These notes follow a small three-helix binder designed against phosphoheptose isomerase from Flavobacteriaceae, an enzyme that makes a heptose building block for bacterial lipopolysaccharide. All structures and outcomes here were computed: they are a model's predictions, and no experiment has checked any of them.

Target sequence: MISENLKEHIQVIEQTISKYEDDINFIASKCIKRLEAGGKIIIFGNGGSAADAQHMAAELVGSFSDKKRPALAAIALTTDTSTLTSISNDYSYDEVFSRQLEAFASEKDVVIGISTSGKSKNVINALQLGKERKSFVVGLSGNDGGQMNAVCDKNIIVCSNHTSRIQETHIFIEHSICDILDKHFLK

Starting design: VSERARRLFAELKAAAANGGSKAELDALADKLDDEMLAKVRSGEYSEEDSAFFDEEMDFYRKYN

In silico complex, binder last:
Amino acid sequence: MISENLKEHIQVIEQTISKYEDDINFIASKCIKRLEAGGKIIIFGNGGSAADAQHMAAELVGSFSDKKRPALAAIALTTDTSTLTSISNDYSYDEVFSRQLEAFASEKDVVIGISTSGKSKNVINALQLGKERKSFVVGLSGNDGGQMNAVCDKNIIVCSNHTSRIQETHIFIEHSICDILDKHFLK
Amino acid sequence: VSERARRLFAELKAAAANGGSKAELDALADKLDDEMLAKVRSGEYSEEDSAFFDEEMDFYRKYN
């Protein structure tokens, strides 16, 4: 079981990076430009993808590989339980990320929505609002990319239908983006 | 809307129609994004600019 999972893990990452490496570099370049323009990186997702969102935000605000890098403006929309419960109670869980973007998103920002299915309604609603606000809109998905295809400027569709393999690949891509940003901002 | 932005969008449409590479389309879209951000930073981003860049971004998404 573990060895089979390892073989699939390697294959999924290799196939996905082979297809999307140029897009990942392009996304990182956009992050750099928007940060330099005074914008921020806004990240969200559900479950394990909520953990991924705050993981990436921590690596940007804190540090990834070198403490001398300045703090980079990033925020995950998955961490304020008062905000999440207030929006869920007073509106709906479908709006938990879009309502936050309504307050924070601008054309200087990069918006990153994470959904292994590509069909999570609260992620799609938020990505649609990012599009309306002229943010650069990024999807990290899997399967066939789902409805995220219609709203993203770039949607990285992990070459798998297996949620665990998709999430492993998402964190690899997130770390790759952090690595590129580190090298740029250490100058 | 600046003349440079109008020219770049015409170039993007032409590149897409002529089977331009993904890298070529991305580079043109990136230059258009620079024009948008410049207008926003200067405070000169008008309703006409917003409509223009809405159309451009919708076009780019079709070929992404």

In the starting pose, the binder's second and third helices held the target. Helix 2 carried a row of acids, D26, D30, D33 and D34, facing the target's basic K30, K33, R34 and K154, while the binder's K22 paired with the target's D23. Further along, L37, V40 and R41 lay against target R34, E107, K108 and A37. On helix 3, D54 and D58 formed salt bridges with target K134 and K131, M57 rested on K134, and R61 paired with D153. Y60 and the C-terminal N64 both hydrogen-bonded to target K154. This design was the first template.

The first candidate carried a single edit, D54->R. The variant, set against the template, was predicted to be a weaker binder of the target, so the template stood. D54 sits on helix 3, where its acid formed a salt bridge with target K134. The model gave no trustworthy placement for the arginine variant, so its new contacts can't be read. The likely problem is charge: arginine would bring a positive group to a spot where the target already offers a lysine.

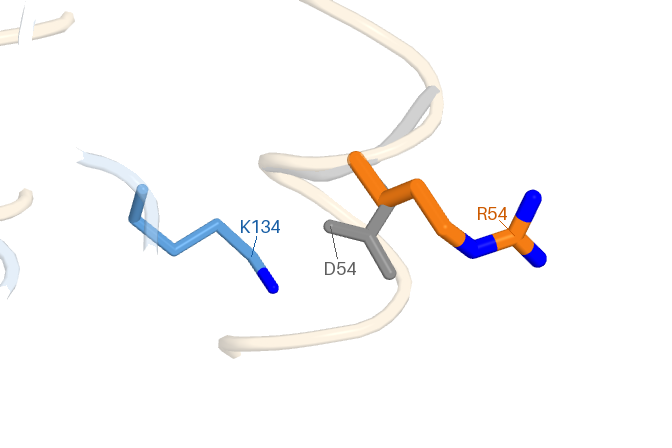
Close-up of D54->R, with the variant laid onto the earlier design's pose: old side chain gray, new one orange, target K134 blue. Here and below, any dashes link polar atoms that lie close in one sampled model; a bond that most other predictions lack is treated as absent in the text.

Next came R41->E/M57->R. Scored the pair; predicted verdict, beneficial, and both edits went into the template. On helix 2, residue 41 lay against target A37 before and after, as arginine and then as glutamate. On helix 3, M57 had only rested on target K134. R57 formed a salt bridge with target D153, and its side chain hydrogen-bonded to the backbone of K134 and S135. The new charge pairing probably helped, but the edits came together, so the gain can't be divided between them.

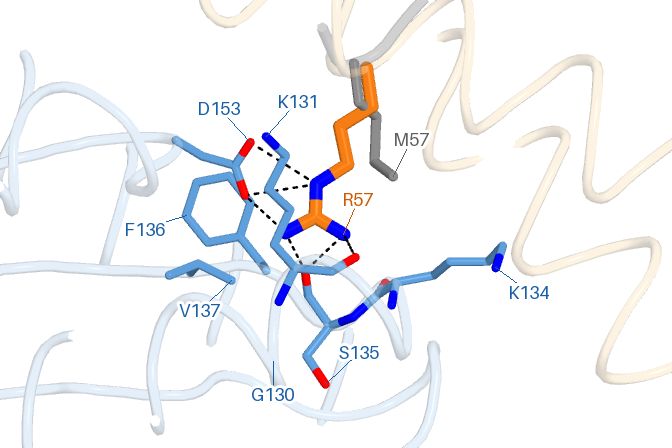
Close-up of M57->R, with target G130, K131, K134, S135, F136, V137 and D153.

Change: Y45->W/R61->A. Predicted effect on the binder's hold on the target: looser. The template was kept. Y45, in the loop between helices 2 and 3, had only grazed target E107 and K134; W45 lay against K134. On helix 3, R61 had rested on target K131 and D153 and formed a salt bridge with D153, while A61 merely brushed N149 and C152. The extra tryptophan contact evidently didn't make up the difference, and the lost charge pair with D153 is the likeliest cost.

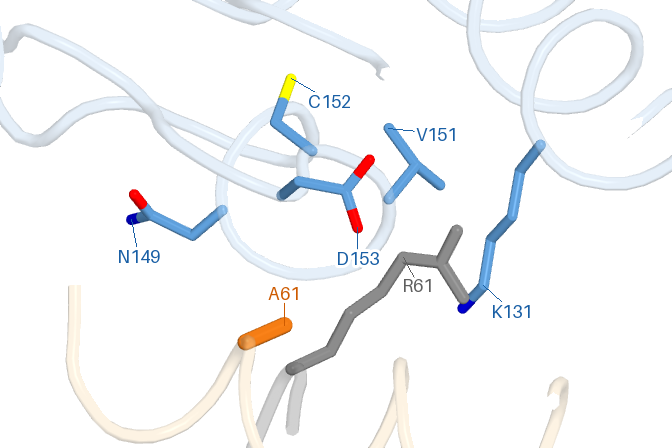
Close-up of R61->A, with target K131, N149, V151, C152 and D153.

The following candidate was Y60->W/N64->Q. Annotation for the binder: the pair was predicted to make it bind the target much better, and both edits were carried forward. Y60, near the end of helix 3, had only skimmed target F26, D153 and K154. W60 settled against all three and also against F136. In the C-terminal tail, N64 had hydrogen-bonded to the backbone of target C152 and D153; Q64 turned instead to K154, with a hydrogen bond and close packing. Contacts from S50 to target K134 and from D58 to K131 dropped out, yet the prediction still rose sharply. A large aromatic surface over two target phenylalanines is a plausible reason, though glutamine's share is unknown.

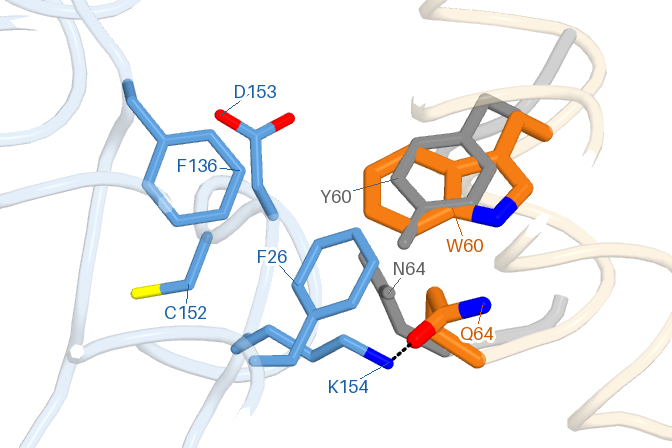
Close-up of Y60->W/N64->Q, with target F26, F136, C152, D153 and K154.

M36->K/Q64->N was tried on the new template. This variant, set against the template, was predicted to be a weaker binder of the target, and it was set aside. M36, on helix 2, had grazed target R34 and E107. K36 gained a hydrogen bond to the backbone of K134 but stood near R34, another positive charge. N64 kept its hydrogen bond to target K154 and added one to the backbone of D153, but no longer packed on K154. R57 and R61 also picked up contacts, so a count of contacts would mislead here. The like charges at K36 and R34 may have contributed.

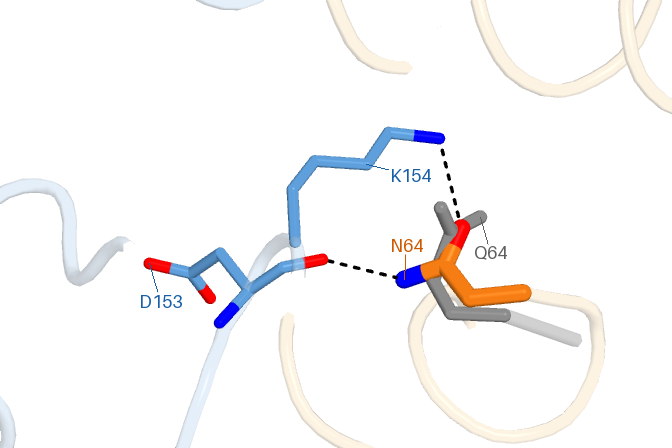
Close-up of Q64->N, with target D153 and K154.

Then came D34->S/R57->S. Scored the pair; predicted verdict, strongly detrimental, and the template stayed as it was. On helix 2, D34 had formed a salt bridge with target K33, and S34 kept only a hydrogen bond to it. On helix 3, R57 had paired with target D153 and hydrogen-bonded to the backbone of S135, despite standing close to the like-charged R34. S57 did no more than touch D153. Each serine removed a charge that had an opposite partner on the target, which probably explains the drop, though not how much each edit cost.

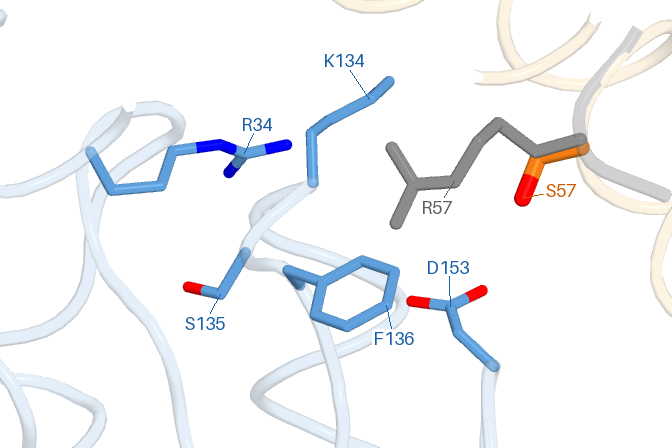
Close-up of R57->S, with target R34, K134, S135, F136 and D153.

The next candidate changed position 57 alone. Change: R57->A. Predicted effect on the binder's hold on the target: much looser. The template was kept. Alanine made no steady contact with the target, so the salt bridge to D153 and the hydrogen bond to the backbone of S135 both vanished. With nothing else edited, the loss can be assigned to this position: the model appears to lean heavily on R57's long, charged side chain.

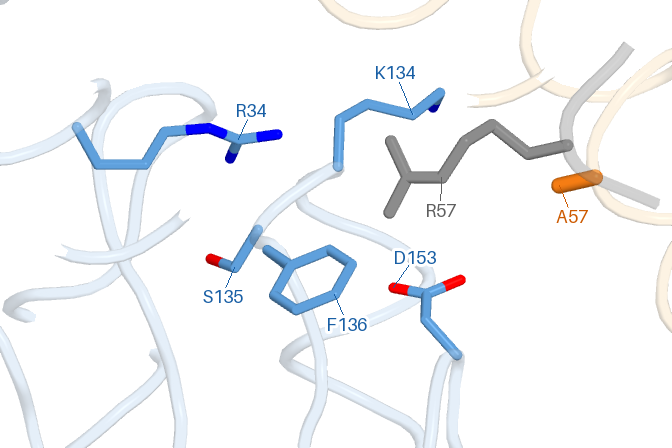
Close-up of R57->A, with target R34, K134, S135, F136 and D153.

E56->F turned to a neighboring residue on helix 3. Annotation for the binder: the edit was predicted to make it bind the target better, and it joined the template. Neither E56 nor F56 made steady contact with the target. The differences appeared on helix 2, where the backbone of D30 gained a hydrogen bond to target K30, and D34 gained a salt bridge with K30 and packing on K33. How a change at 56 would bring these about isn't visible in the contacts, so the reason for the gain stays open.

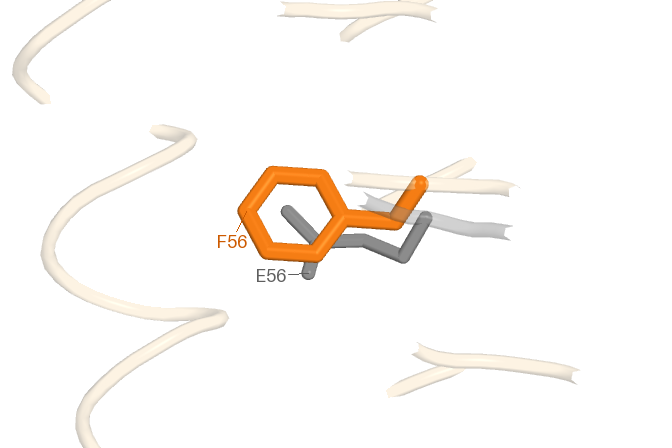
Close-up of E56->F, where no target residue is close enough to be drawn.

V40->H/R61->D followed. The variant, set against the template, was predicted to be a far weaker binder of the target, and it was dropped. V40, on helix 2, had lain against target E107 and K108. R61, on helix 3, had packed on K131 and C152 and formed a salt bridge with D153. The model placed neither new side chain with confidence. Still, an aspartate at 61 replaces D153's positive partner with another negative charge, a likely source of trouble. Histidine's part can't be separated.

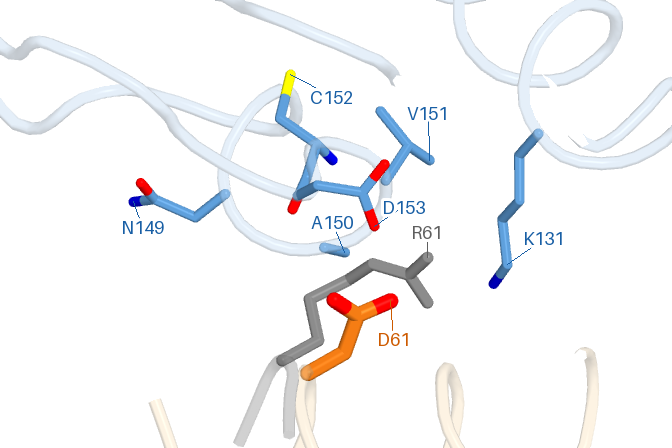
Close-up of R61->D, with the variant laid onto the earlier design's pose and target K131, N149, A150, V151, C152 and D153 drawn.

The next edit stood alone at the start of helix 2. Scored K22->I; predicted verdict, strongly detrimental, and the template was unchanged. K22 had formed a salt bridge with target D23 while sitting close to the like-charged K154. I22 only brushed K154. The hydrogen bond from D30's backbone to target K30 and the packing of L37 on K108 were lost as well. Isoleucine can't answer an acid, so the missing partner for D23 is the probable reason.

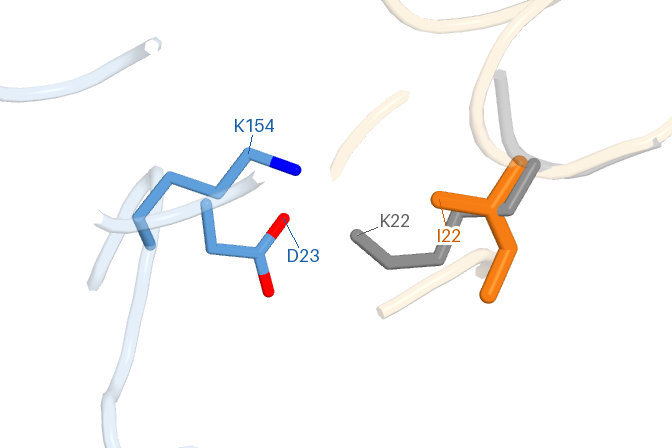
Close-up of K22->I, with target D23 and K154.

Change: M36->F/F59->L. Predicted effect on the binder's hold on the target: neither tighter nor looser. The template was retained. M36 had grazed target R34, E107 and K134; F36 lay firmly against E107 and K134. On helix 3, residue 59 made no steady target contact as phenylalanine or as leucine. S50 regained a hydrogen bond to K134, but D30 and D34 lost some of their contacts with K30 and K33. The added aromatic surface may simply have been offset by those losses.

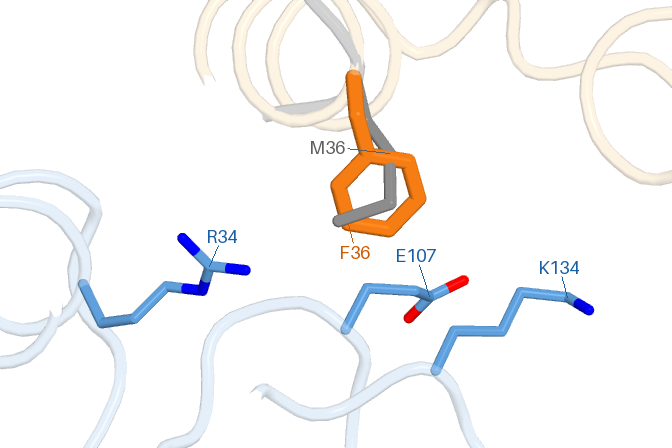
Close-up of M36->F, with target R34, E107 and K134.

Two helix 2 residues changed in D30->N/L37->F. Annotation for the binder: the pair was predicted to make it bind the target worse, and the template stood. D30 had formed salt bridges with target K30 and K33 and rested on F26. N30 kept the packing and a hydrogen bond to K30, but without a charge it could form no salt bridge. F37 touched the same target residues as L37 had: K33, R34, A37 and K108. The lost charge at 30 is therefore the more visible change, although the edits weren't tested apart.

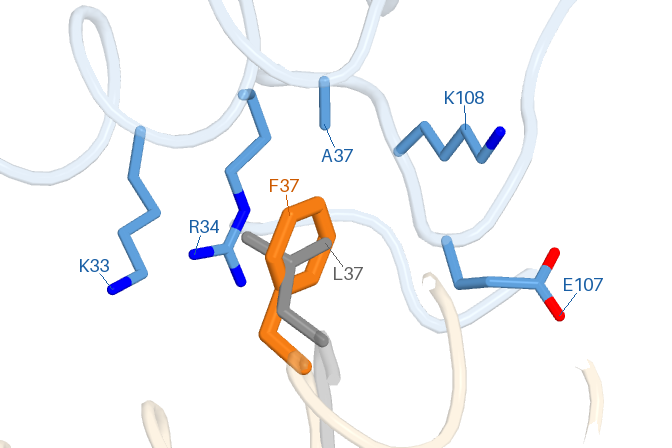
Close-up of L37->F, with target K33, R34, A37, E107 and K108.

L12->F was a single edit on helix 1, away from the target. The variant, set against the template, was predicted to be a weaker binder of the target, and it wasn't adopted. Neither leucine nor phenylalanine made steady contact with the target at this position. The only listed difference was that R57 no longer stood close to the like-charged R34, which would hardly be expected to hurt. The contacts don't explain this result.

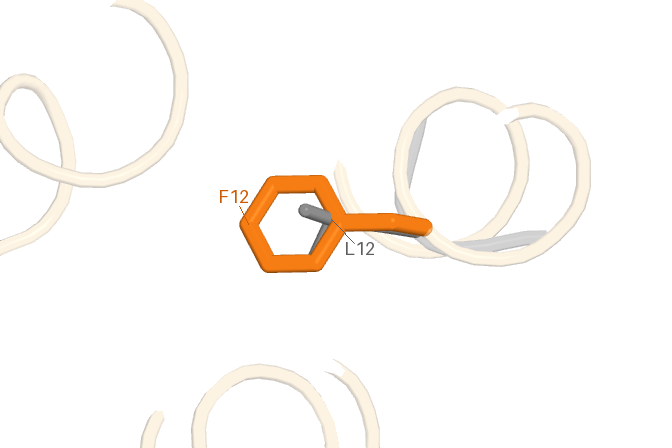
Close-up of L12->F, where no target residue is close enough to be drawn.

The next pair was Y45->N/R61->Y. Scored it; predicted verdict, strongly detrimental, and the template was kept. In the loop, Y45 had lain against target E107, which N45 only grazed. On helix 3, Y61 still packed on K131, C152 and D153 and hydrogen-bonded to D153, but it couldn't replace arginine's salt bridge. Elsewhere, D58 lost its salt bridge with K131 and W60 its packing on K154. The missing positive charge opposite D153 is a likely contributor, with the loop edit's share unresolved.

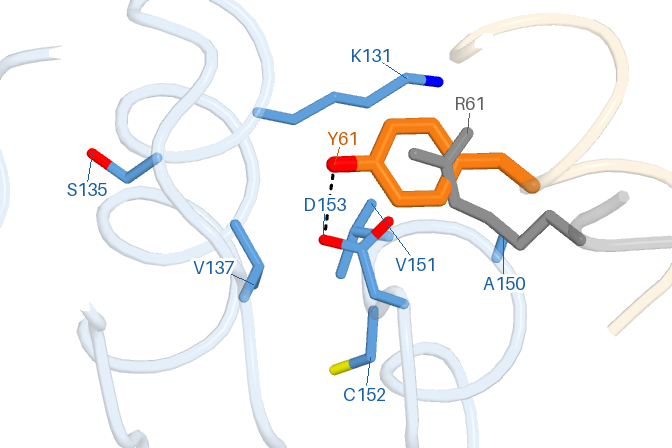
Close-up of R61->Y, with target K131, S135, V137, A150, V151, C152 and D153.

Position 45 was then edited alone. Change: Y45->F. Predicted effect on the binder's hold on the target: neither tighter nor looser. The template stayed in place. Tyrosine had lain against target E107, whereas phenylalanine lay against K134. S50 gained a hydrogen bond to K134, and R61 gained packing on A150. The two side chains differ only by a hydroxyl group, and the ring probably does most of what this loop position offers.

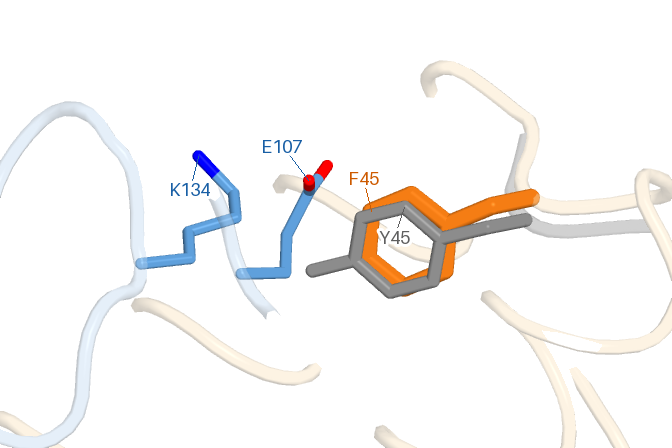
Close-up of Y45->F, with target E107 and K134.

S50->W/R57->I came next, both on helix 3. Annotation for the binder: the pair was predicted to make it bind the target much worse, and it was rejected. S50 had only grazed target K134, while W50 packed against it, as did I57. But isoleucine gave up R57's salt bridge with D153 and its hydrogen bonds to the backbone of K134 and S135. Greasy contact with K134 seems a poor substitute for that charge pairing, though the tryptophan may have done harm of its own.

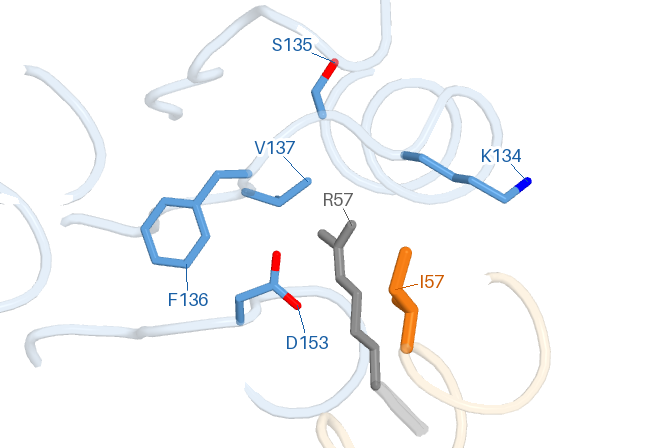
Close-up of R57->I, with target K134, S135, F136, V137 and D153.

E41->K/D54->E was the following candidate. The variant, set against the template, was predicted to be a far weaker binder of the target, and the template held. E41, on helix 2, had lain against target A37; D54, on helix 3, had packed on K134 and formed a salt bridge with it. The model placed neither new side chain reliably, so the contacts can't say what failed. Glutamate keeps the acid at 54 but is longer, and lysine reverses the charge at 41; either could matter.

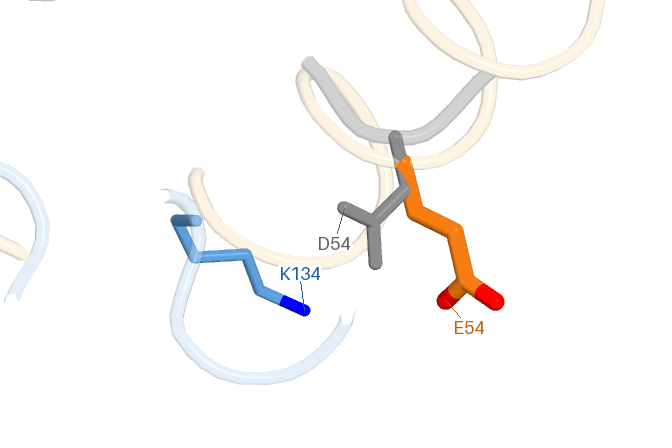
Close-up of D54->E, with the variant laid onto the earlier design's pose and target K134 drawn.

Another helix 2 pair was L37->E/E41->N. Scored it; predicted verdict, strongly detrimental, and the template was left alone. L37 had packed on target K33, R34, A37 and K108. E37 still touched R34 and K108 but now stood close to E107, a like charge. N41 exchanged its packing on A37 for a hydrogen bond to K108. Swapping a greasy residue for an acid beside E107 probably hurt, though the asparagine was never tested alone.

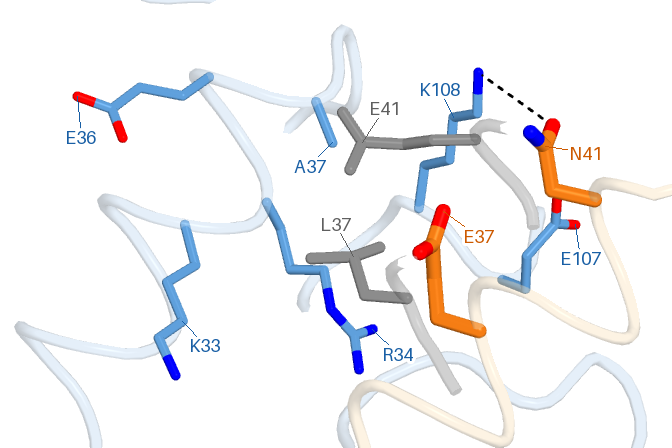
Close-up of L37->E/E41->N, with target K33, R34, E36, A37, E107 and K108.

The template at this point was the overall best, predicted to bind far better than the starting design. It carries R41->E, M57->R, Y60->W, N64->Q and E56->F.

Final design: VSERARRLFAELKAAAANGGSKAELDALADKLDDEMLAKVESGEYSEEDSAFFDEFRDFWRKYQ

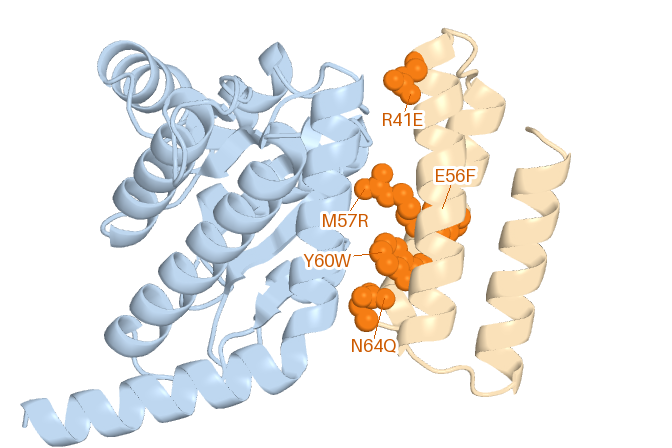
The whole final complex, target pale blue and binder pale orange, with the side chains that differ from the start as orange spheres.

What the predictions favor is a binder whose charges answer the target's own. On helix 2, the target's K30, K33 and R34 call for acids at 30, 33 and 34. Neutral replacements at 30 and 34 appeared only in losing pairs, and 33 was never varied. K22 should stay positive for target D23, as its single edit showed.

On helix 3, R57 is the best-supported choice: alanine alone was far worse, and serine and isoleucine failed in pairs. R61 also faces D153, and alanine, aspartate and tyrosine all lost there, each alongside another edit. Position 54 wants a short acid for K134; arginine alone was worse, while glutamate failed only in company.

Between the charges, the target favors greasy contact. Tryptophan at 60 covers F26 and F136, and it arrived with Q64 in a strongly favored pair. Leucine at 37 and valine at 40 suit their places, though their replacements were never tested alone. An aromatic ring at 45 is enough, with or without the hydroxyl. Glutamate at 41 is a reasonable choice, but its own effect was never isolated.

The things to avoid are positive charges facing the target's lysines and arginine, acids facing D153 or E107, and uncharged stand-ins for a working salt bridge. Positions that don't touch the target still deserve care: phenylalanine was favored at 56 and disfavored at 12, and the contacts explain neither.